Q: Which surface of the target does the binder cover? The target is the stress-response A/B barrel domain-containing protein from Rhizoctonia solani, and the binder is a nanobody sitting on a mostly helical face with loops at its edge. Both chains are numbered straight along the sequences shown.
Target: MIIHCVLFKINDGDEEYKKKIRAAIEAALRAVPTISKEAEFGPPISLGDSKEYDFALIARFPDRTALDAYAKDPKHEEAKEKVIYPNVKREETIVYDLEYGANSEA
Starting nanobody: EVKLVESGGGLVQPGGSLRLSCAASGSISNLPIMGWYRQTPGKQRDLVADILNSGYTTYGDSVKGRFTISRDNTKNTVYLQMNSLKPEDTAVYYCYGLARGGAEYWGQGTQVTVSS

Computed backbone of the complex, before any changes:
Amino acid sequence: MIIHCVLFKINDGDEEYKKKIRAAIEAALRAVPTISKEAEFGPPISLGDSKEYDFALIARFPDRTALDAYAKDPKHEEAKEKVIYPNVKREETIVYDLEYGANSEA
Amino acid sequence: EVKLVESGGGLVQPGGSLRLSCAASGSISNLPIMGWYRQTPGKQRDLVADILNSGYTTYGDSVKGRFTISRDNTKNTVYLQMNSLKPEDTAVYYCYGLARGGAEYWGQGTQVTVSS
């Protein structure tokens, strides 16, 4: 089982702009056929404790093959190009993938 | 500063089509979000559709599959193609723009009436 964890910093702007971008990111990524149906999205409870990361995705995949299929999905590329990259500080995005049962506590 | 002017509203029979246009007096390339809202008397404005500068679109549930938003940044114009119109689509339709700094721009509204 894999947990795919992504932390986004949305470009500087007003909170109304950021709310629209968060909604667009969630909608675009949920439309990717290969994403986990149990994917969760949300802003942090406290922005100060979150080091100014203001939106996150947590998704579960059964194995690395499923994660790779998502990573290569043309709809995932479309979401990145049309929604994420224009509105998110790409160089500050954190991707943290962990596998448990196989790689944890080794 | 941007001024938005809607056109294309009118009276149409159920099942019919209309195309709304929103002409901007200034460049819309600096408006990351544009869209259409609609309002019936005594109610708040409801989202019909949003379009990002990149062309990515979002629709309200009641119009999904029937309406199409598009944006032409070179003409400073946003469009709403409305197909399969129903009486419940009767409303004043407003063009909307949101700047990254939070400035909101609204058109004057155009009436759409779907009736026999």

A: In the starting model, CDR1 and CDR2 lie over the helices. P32 touches the target's Y17, D50 forms a salt bridge with target K20, and L52, S54 and Y56 settle around target A28, K82 and V83. CDR3 covers the other side: L98 meets target E16, and R100 reaches target N11, D12, D14 and Y17. The structures, and every verdict on whether a mutation helps, hurts or leaves binding alone, are computed, not measured.

Q: Take S54->W in CDR2. S54 packs against target K82 and hydrogen-bonds to its backbone. Is the mutation good or bad for binding?

A: Bad, by a wide margin, in the prediction. The model no longer settles on a reliable docking, so W54 has no contacts to trust. Tryptophan is far larger than serine, and there is probably no room for it beside K82. The starting design remains the current lead.

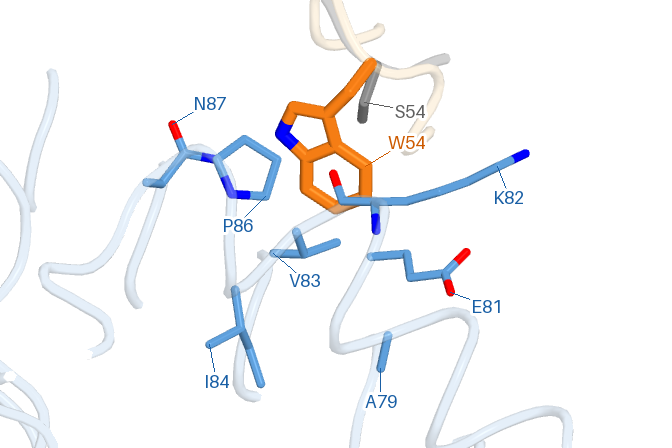
S54->W, laid onto the earlier design's pose, with the old side chain gray, the new one orange and target residues including K82, V83 and N87 blue. Only one of the repeated predictions is pictured each time, with dashes for its possible hydrogen bonds; the text follows the consensus of the predictions, so the two can differ.

Q: Next, I28->L in CDR1, where I28 has no lasting contact with the target. Give a verdict: tighter, looser, or same binding?

A: Looser, according to the prediction, though not drastically. L28 has no lasting contact either, so the interface doesn't explain the drop. The current lead is unchanged.

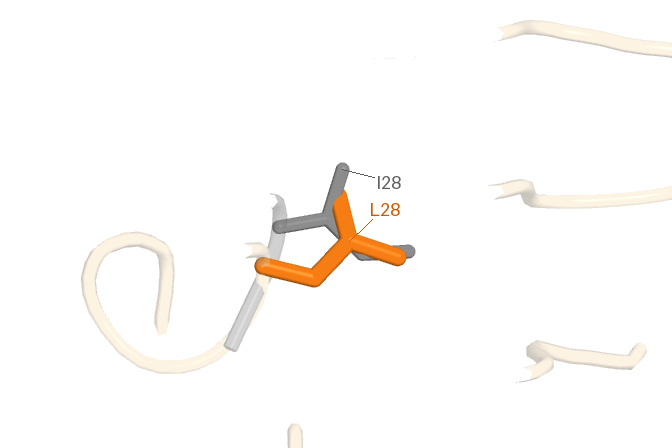
I28->L, with no target residue close enough to be drawn.

Q: Back at position 54, S54->N puts a larger polar residue where serine packs on target K82 and bonds to its backbone. How does this mutant stack up against the current lead?

A: Far behind it, the model predicts, and again the docking becomes uncertain. Asparagine can still hydrogen-bond, so polarity alone doesn't seem to be enough; its extra size may be the problem. The lead stays as it was.

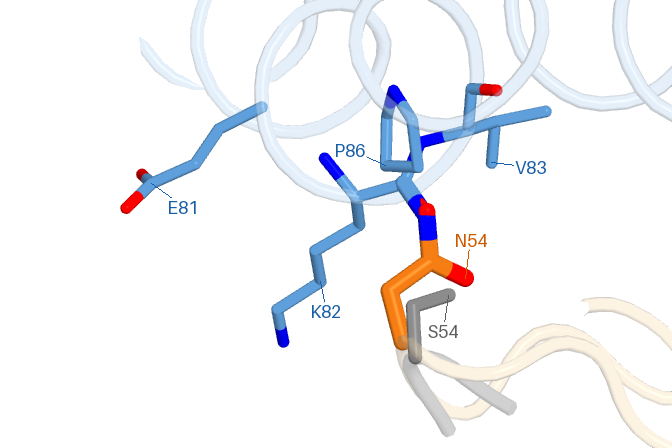
S54->N, with target residues E81, K82, V83 and P86.

Q: In CDR3, R100->Y replaces a residue that packs on target N11 and Y17. Its side chain hydrogen-bonds to the backbone of D12, and its own backbone pairs with that of D14. Good or bad for binding?

A: Bad, and severely so in the prediction: no dependable docking survives. Tyrosine lacks arginine's positive charge, which probably suits a stretch of target containing D12, D14 and E16. The lead keeps R100.

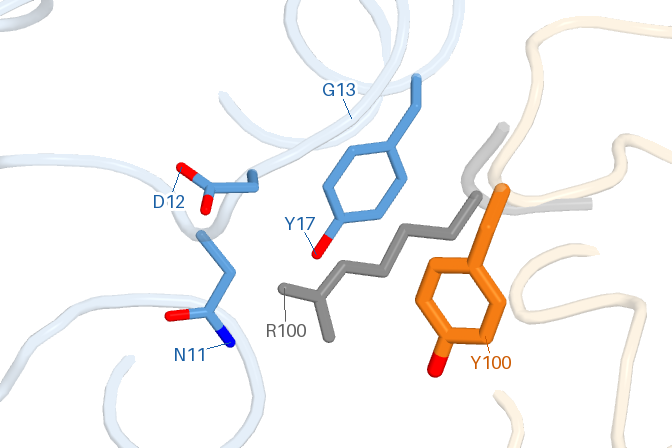
R100->Y, with target residues N11, D12, G13 and Y17.

Q: Now a double mutant, Y56->S in CDR2 with A99->Y in CDR3. Y56 packs on target A28, K82 and V83 and hydrogen-bonds to the backbone of A28, while A99 only grazes target Y17. Tighter, looser, or same?

A: Much looser, as predicted, with neither new residue placed reliably. Serine gives up the aromatic ring that covers A28 and V83, a likely cost, but the paired mutations can't be judged separately. The lead is unchanged.

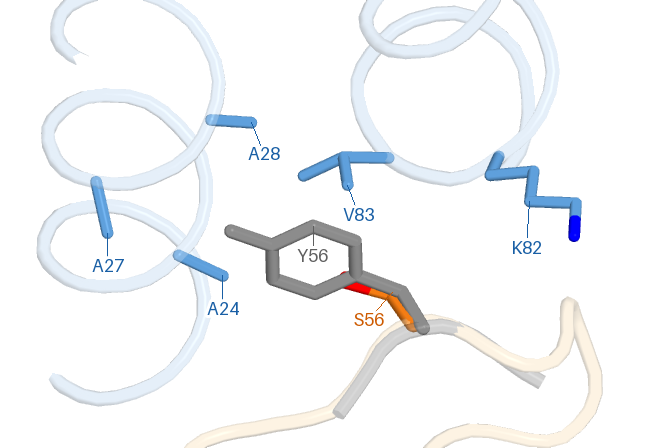
Y56->S, laid onto the earlier design's pose, with target residues A24, A27, A28, K82 and V83.

Q: Y56->Q changes that same CDR2 tyrosine, with its contacts to target A28, K82 and V83, and nothing else. How does it compare with the current lead?

A: It is predicted to fall far behind, and the docking is lost here too. This time the change at 56 is responsible by itself. Glutamine is polar and has no ring, so it is probably a poor cover for the oily A28 and V83. The lead keeps Y56.

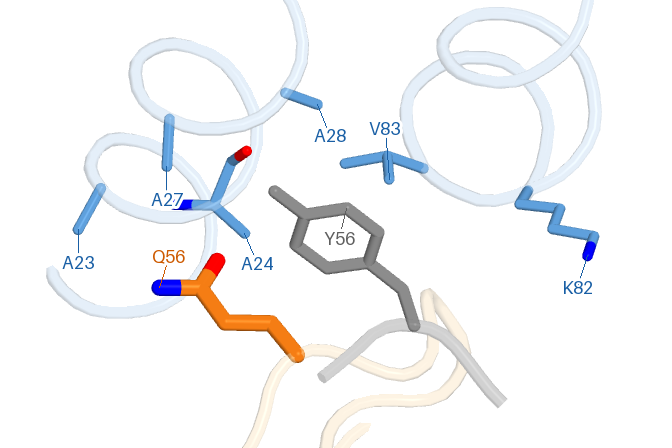
Y56->Q, with target residues including A24, A27, A28, K82 and V83.

Q: L52->I, also in CDR2, swaps one oily residue for another where L52 packs on target V83. Good or bad for binding?

A: Bad, and by a large predicted margin, with no trustworthy docking. Isoleucine matches leucine in size and oiliness, so those properties don't account for the result. The position simply looks sensitive, and the lead keeps L52.

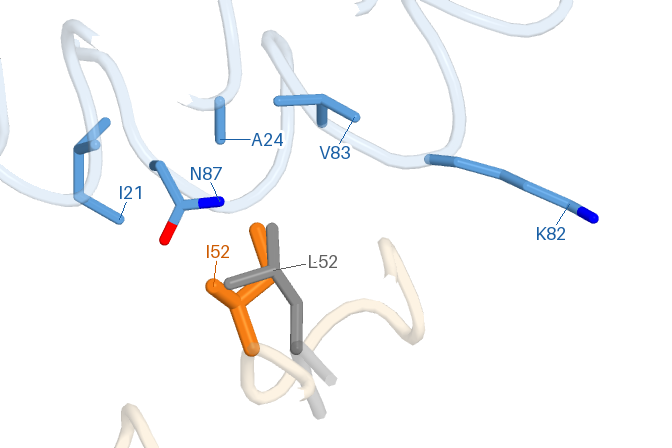
L52->I, with target residues I21, A24, K82, V83 and N87.

Q: P32->Y is in CDR1, where P32 rests against target Y17. What is the verdict: tighter, looser, or same?

A: Far looser in the prediction, and the model loses its hold on the docking. Tyrosine could in principle stack on Y17, but it is much bulkier than proline, and that bulk may not fit. The lead doesn't change.

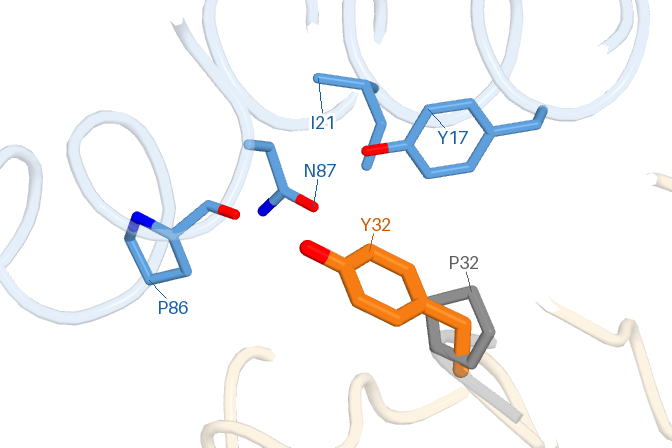
P32->Y, laid onto the earlier design's pose, with target residues Y17, I21, P86 and N87.

Q: Another double mutant has S54->D in CDR2 and A99->V in CDR3. S54 packs on target K82 and bonds to its backbone; A99 grazes target Y17. How does it stack up against the lead?

A: Well behind, by prediction, with no reliable docking. An acid near K82 might be expected to help through charge, but any such pull doesn't rescue this pair. Aspartate is also larger than serine, as the other failed residues at 54 are, though A99->V may share the blame. The lead stands.

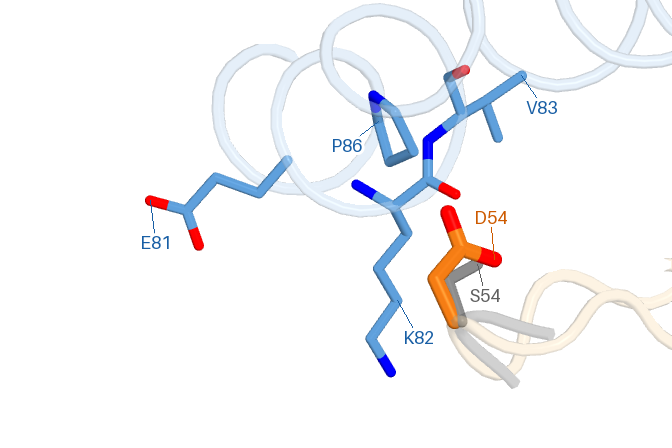
S54->D, laid onto the earlier design's pose, with target residues E81, K82, V83 and P86.

Q: A99->R and G101->S come together in CDR3. A99 grazes target Y17, and G101 grazes target D14. Good or bad for binding?

A: Good: the pair is predicted to bind better, and it becomes the current lead. Yet R99 still only brushes Y17 and S101 only brushes D14, so the contacts don't explain the gain, nor can it be assigned to either mutation.

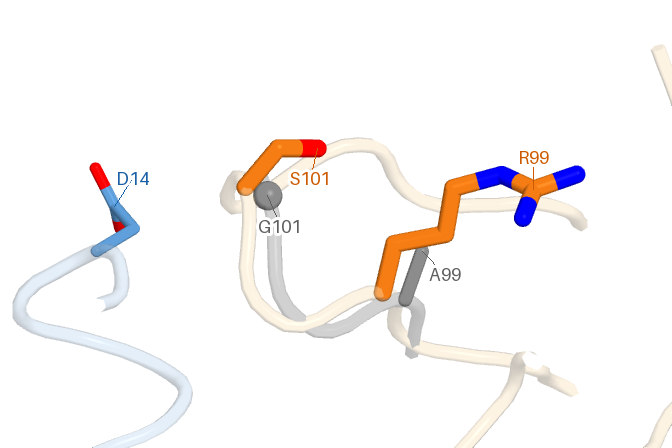
A99->R with G101->S, with target residue D14.

Q: On that new lead, T58->V changes a CDR2 residue with no lasting contact to the target. Tighter, looser, or same?

A: Tighter, in the model's estimate, and this mutant takes over as the current lead. V58 now packs on target A24 and A27, and L52 also reaches A24. A small oily side chain likely suits these alanines better than polar threonine. One blemish is that the nanobody's E104 now lies near target E16, a like charge.

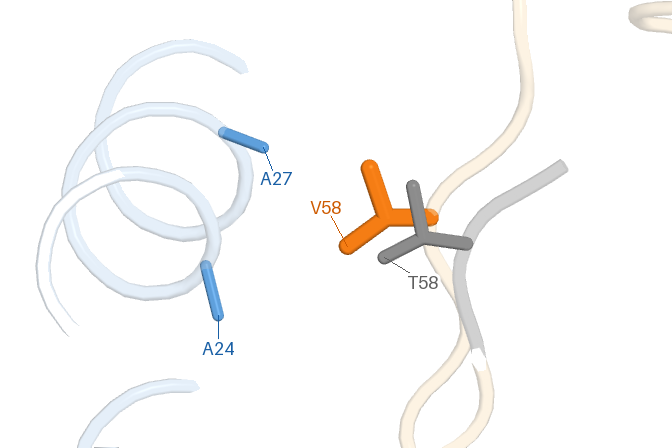
T58->V, with target residues A24 and A27.

Q: L52->P in CDR2 is paired with G102->V in CDR3. In the lead, L52 packs on target A24 and V83, and G102 grazes target D14. How does the double mutant compare?

A: It is predicted to be far behind, with the docking no longer dependable. Proline is smaller than leucine and may cover A24 and V83 less well, but G102->V could also be at fault. The lead is kept.

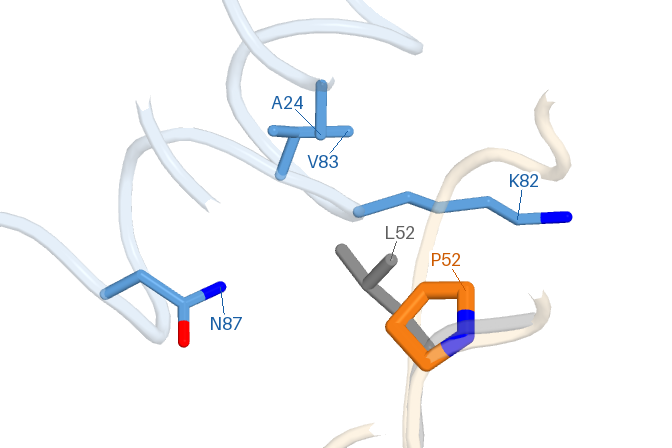
L52->P, laid onto the earlier design's pose, with target residues A24, K82, V83 and N87.

Q: Y56->F removes only the hydroxyl from the CDR2 tyrosine. In the current lead Y56 packs on target A28, K82 and V83, and its earlier hydrogen bond to the A28 backbone no longer appears. Good or bad for binding?

A: Good, the prediction says, and this becomes the current lead. F56 packs on A24, A27, A28 and V83, giving up K82 for two more alanines. The ring stays while the polar group goes, which probably suits an oily patch.

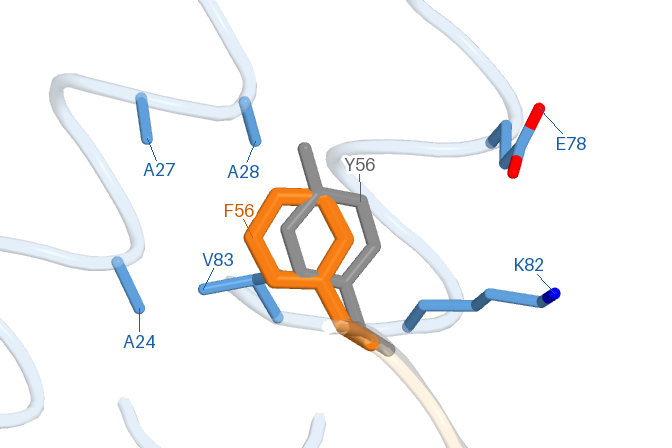
Y56->F, with target residues A24, A27, A28, E78, K82 and V83.

Q: P32->L in CDR1 joins L98->G in CDR3. P32 packs on target Y17, and L98 packs on target E16 and Y17. Tighter, looser, or same?

A: Much looser, as modelled. L32 still packs on Y17, but G98 touches nothing lastingly. Y96 gains packing on K20 and R100 on D12, without making up the difference. Glycine has no side chain to replace leucine's contacts, a likely part of the loss, though the pair leaves the shares unsettled. The lead is unchanged.

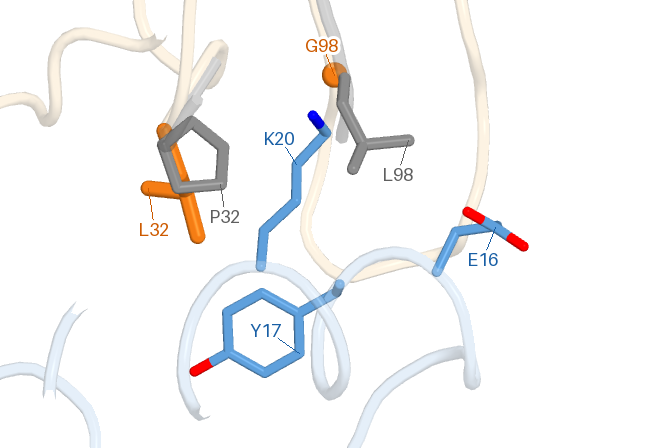
L98->G with P32->L, with target residues E16, Y17 and K20.

Q: S29->A is in CDR1, at a residue without lasting target contact. How does it stack up against the lead?

A: Roughly level, by prediction. A29 has no lasting contact either, which fits a position that matters little to the interface. The lead carries on with S29.

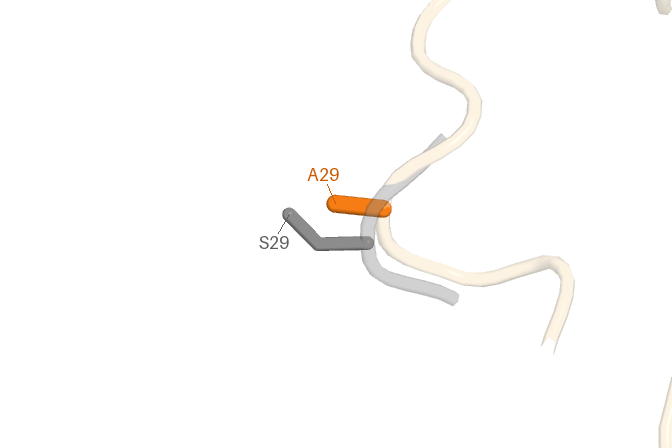
S29->A, with no target residue close enough to be drawn.

Q: L52->Y in CDR2 comes with G102->K in CDR3. L52 packs on target A24 and V83; G102 grazes target D14. Good or bad for binding?

A: Bad, and heavily so in the prediction, despite new hydrogen bonds: Y52 to the K20 backbone, the backbone of K102 to D14, and Y96 to K20. Y52 keeps A24 but loses V83, F56 loses A27, and V58 loses A24. The added polar contacts probably don't repay the lost oily packing. Neither mutation can be blamed alone, and the lead holds.

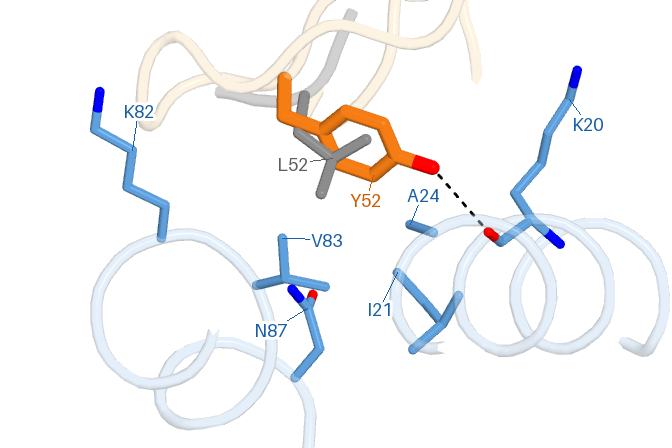
L52->Y, with target residues K20, I21, A24, K82, V83 and N87.

Q: D50->E in CDR2 is combined with R99->Q in CDR3. D50 packs on target K20 and forms a salt bridge with it, while R99 grazes target Y17. Tighter, looser, or same?

A: Far looser, the model predicts. E50 keeps both the packing and the salt bridge, and Q99 still grazes Y17. However, L52 and V58 both lose A24, a plausible cost of fitting the longer acid, though R99->Q may contribute. E104 also moves out of E16's range, which doesn't save the mutant. The lead stays put.

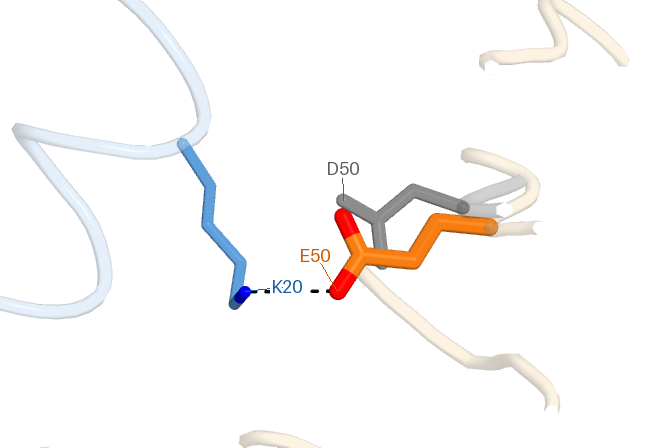
D50->E, with target residue K20.

Q: Which design is the best overall?

A: The current lead, carrying A99->R, G101->S, T58->V and Y56->F. It is predicted to bind far better than the starting nanobody, with a confidently modelled interface.
Final nanobody: EVKLVESGGGLVQPGGSLRLSCAASGSISNLPIMGWYRQTPGKQRDLVADILNSGFTVYGDSVKGRFTISRDNTKNTVYLQMNSLKPEDTAVYYCYGLRRSGAEYWGQGTQVTVSS

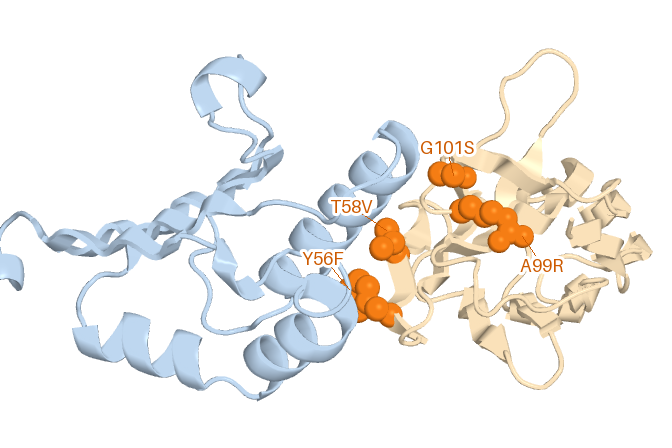
The whole final complex, target pale blue and binder pale orange, with the side chains that differ from the start as orange spheres.

Q: What does this target want from a binder?

A: The predictions favor an oily CDR2 over target A24, A27, A28 and V83: an aromatic residue at 56, best as phenylalanine, a small oily valine at 58, and leucine at 52, where even isoleucine fails. They favor keeping serine at 54, since tryptophan and asparagine each fail there alone.

Around the oily patch, charge matters. An acid at 50 pairs with K20; aspartate is the safer choice, though glutamate was tried only alongside R99->Q. Arginine at 100 suits the loop holding D12 and D14, and tyrosine fails in its place. Proline at 32 and leucine at 98 look worth keeping, though the evidence for 98 comes from a double mutant. Arginine at 99 with serine at 101 helps as a pair, for reasons the contacts don't show.

What to avoid is bulk at 54 or 32, polar replacements for the ring at 56, and trading oily packing for extra hydrogen bonds. Away from the contacts, 29 tolerates alanine, but 28 still prefers isoleucine to leucine. E104 near target E16 is a possible weak point, untested by any mutation of its own.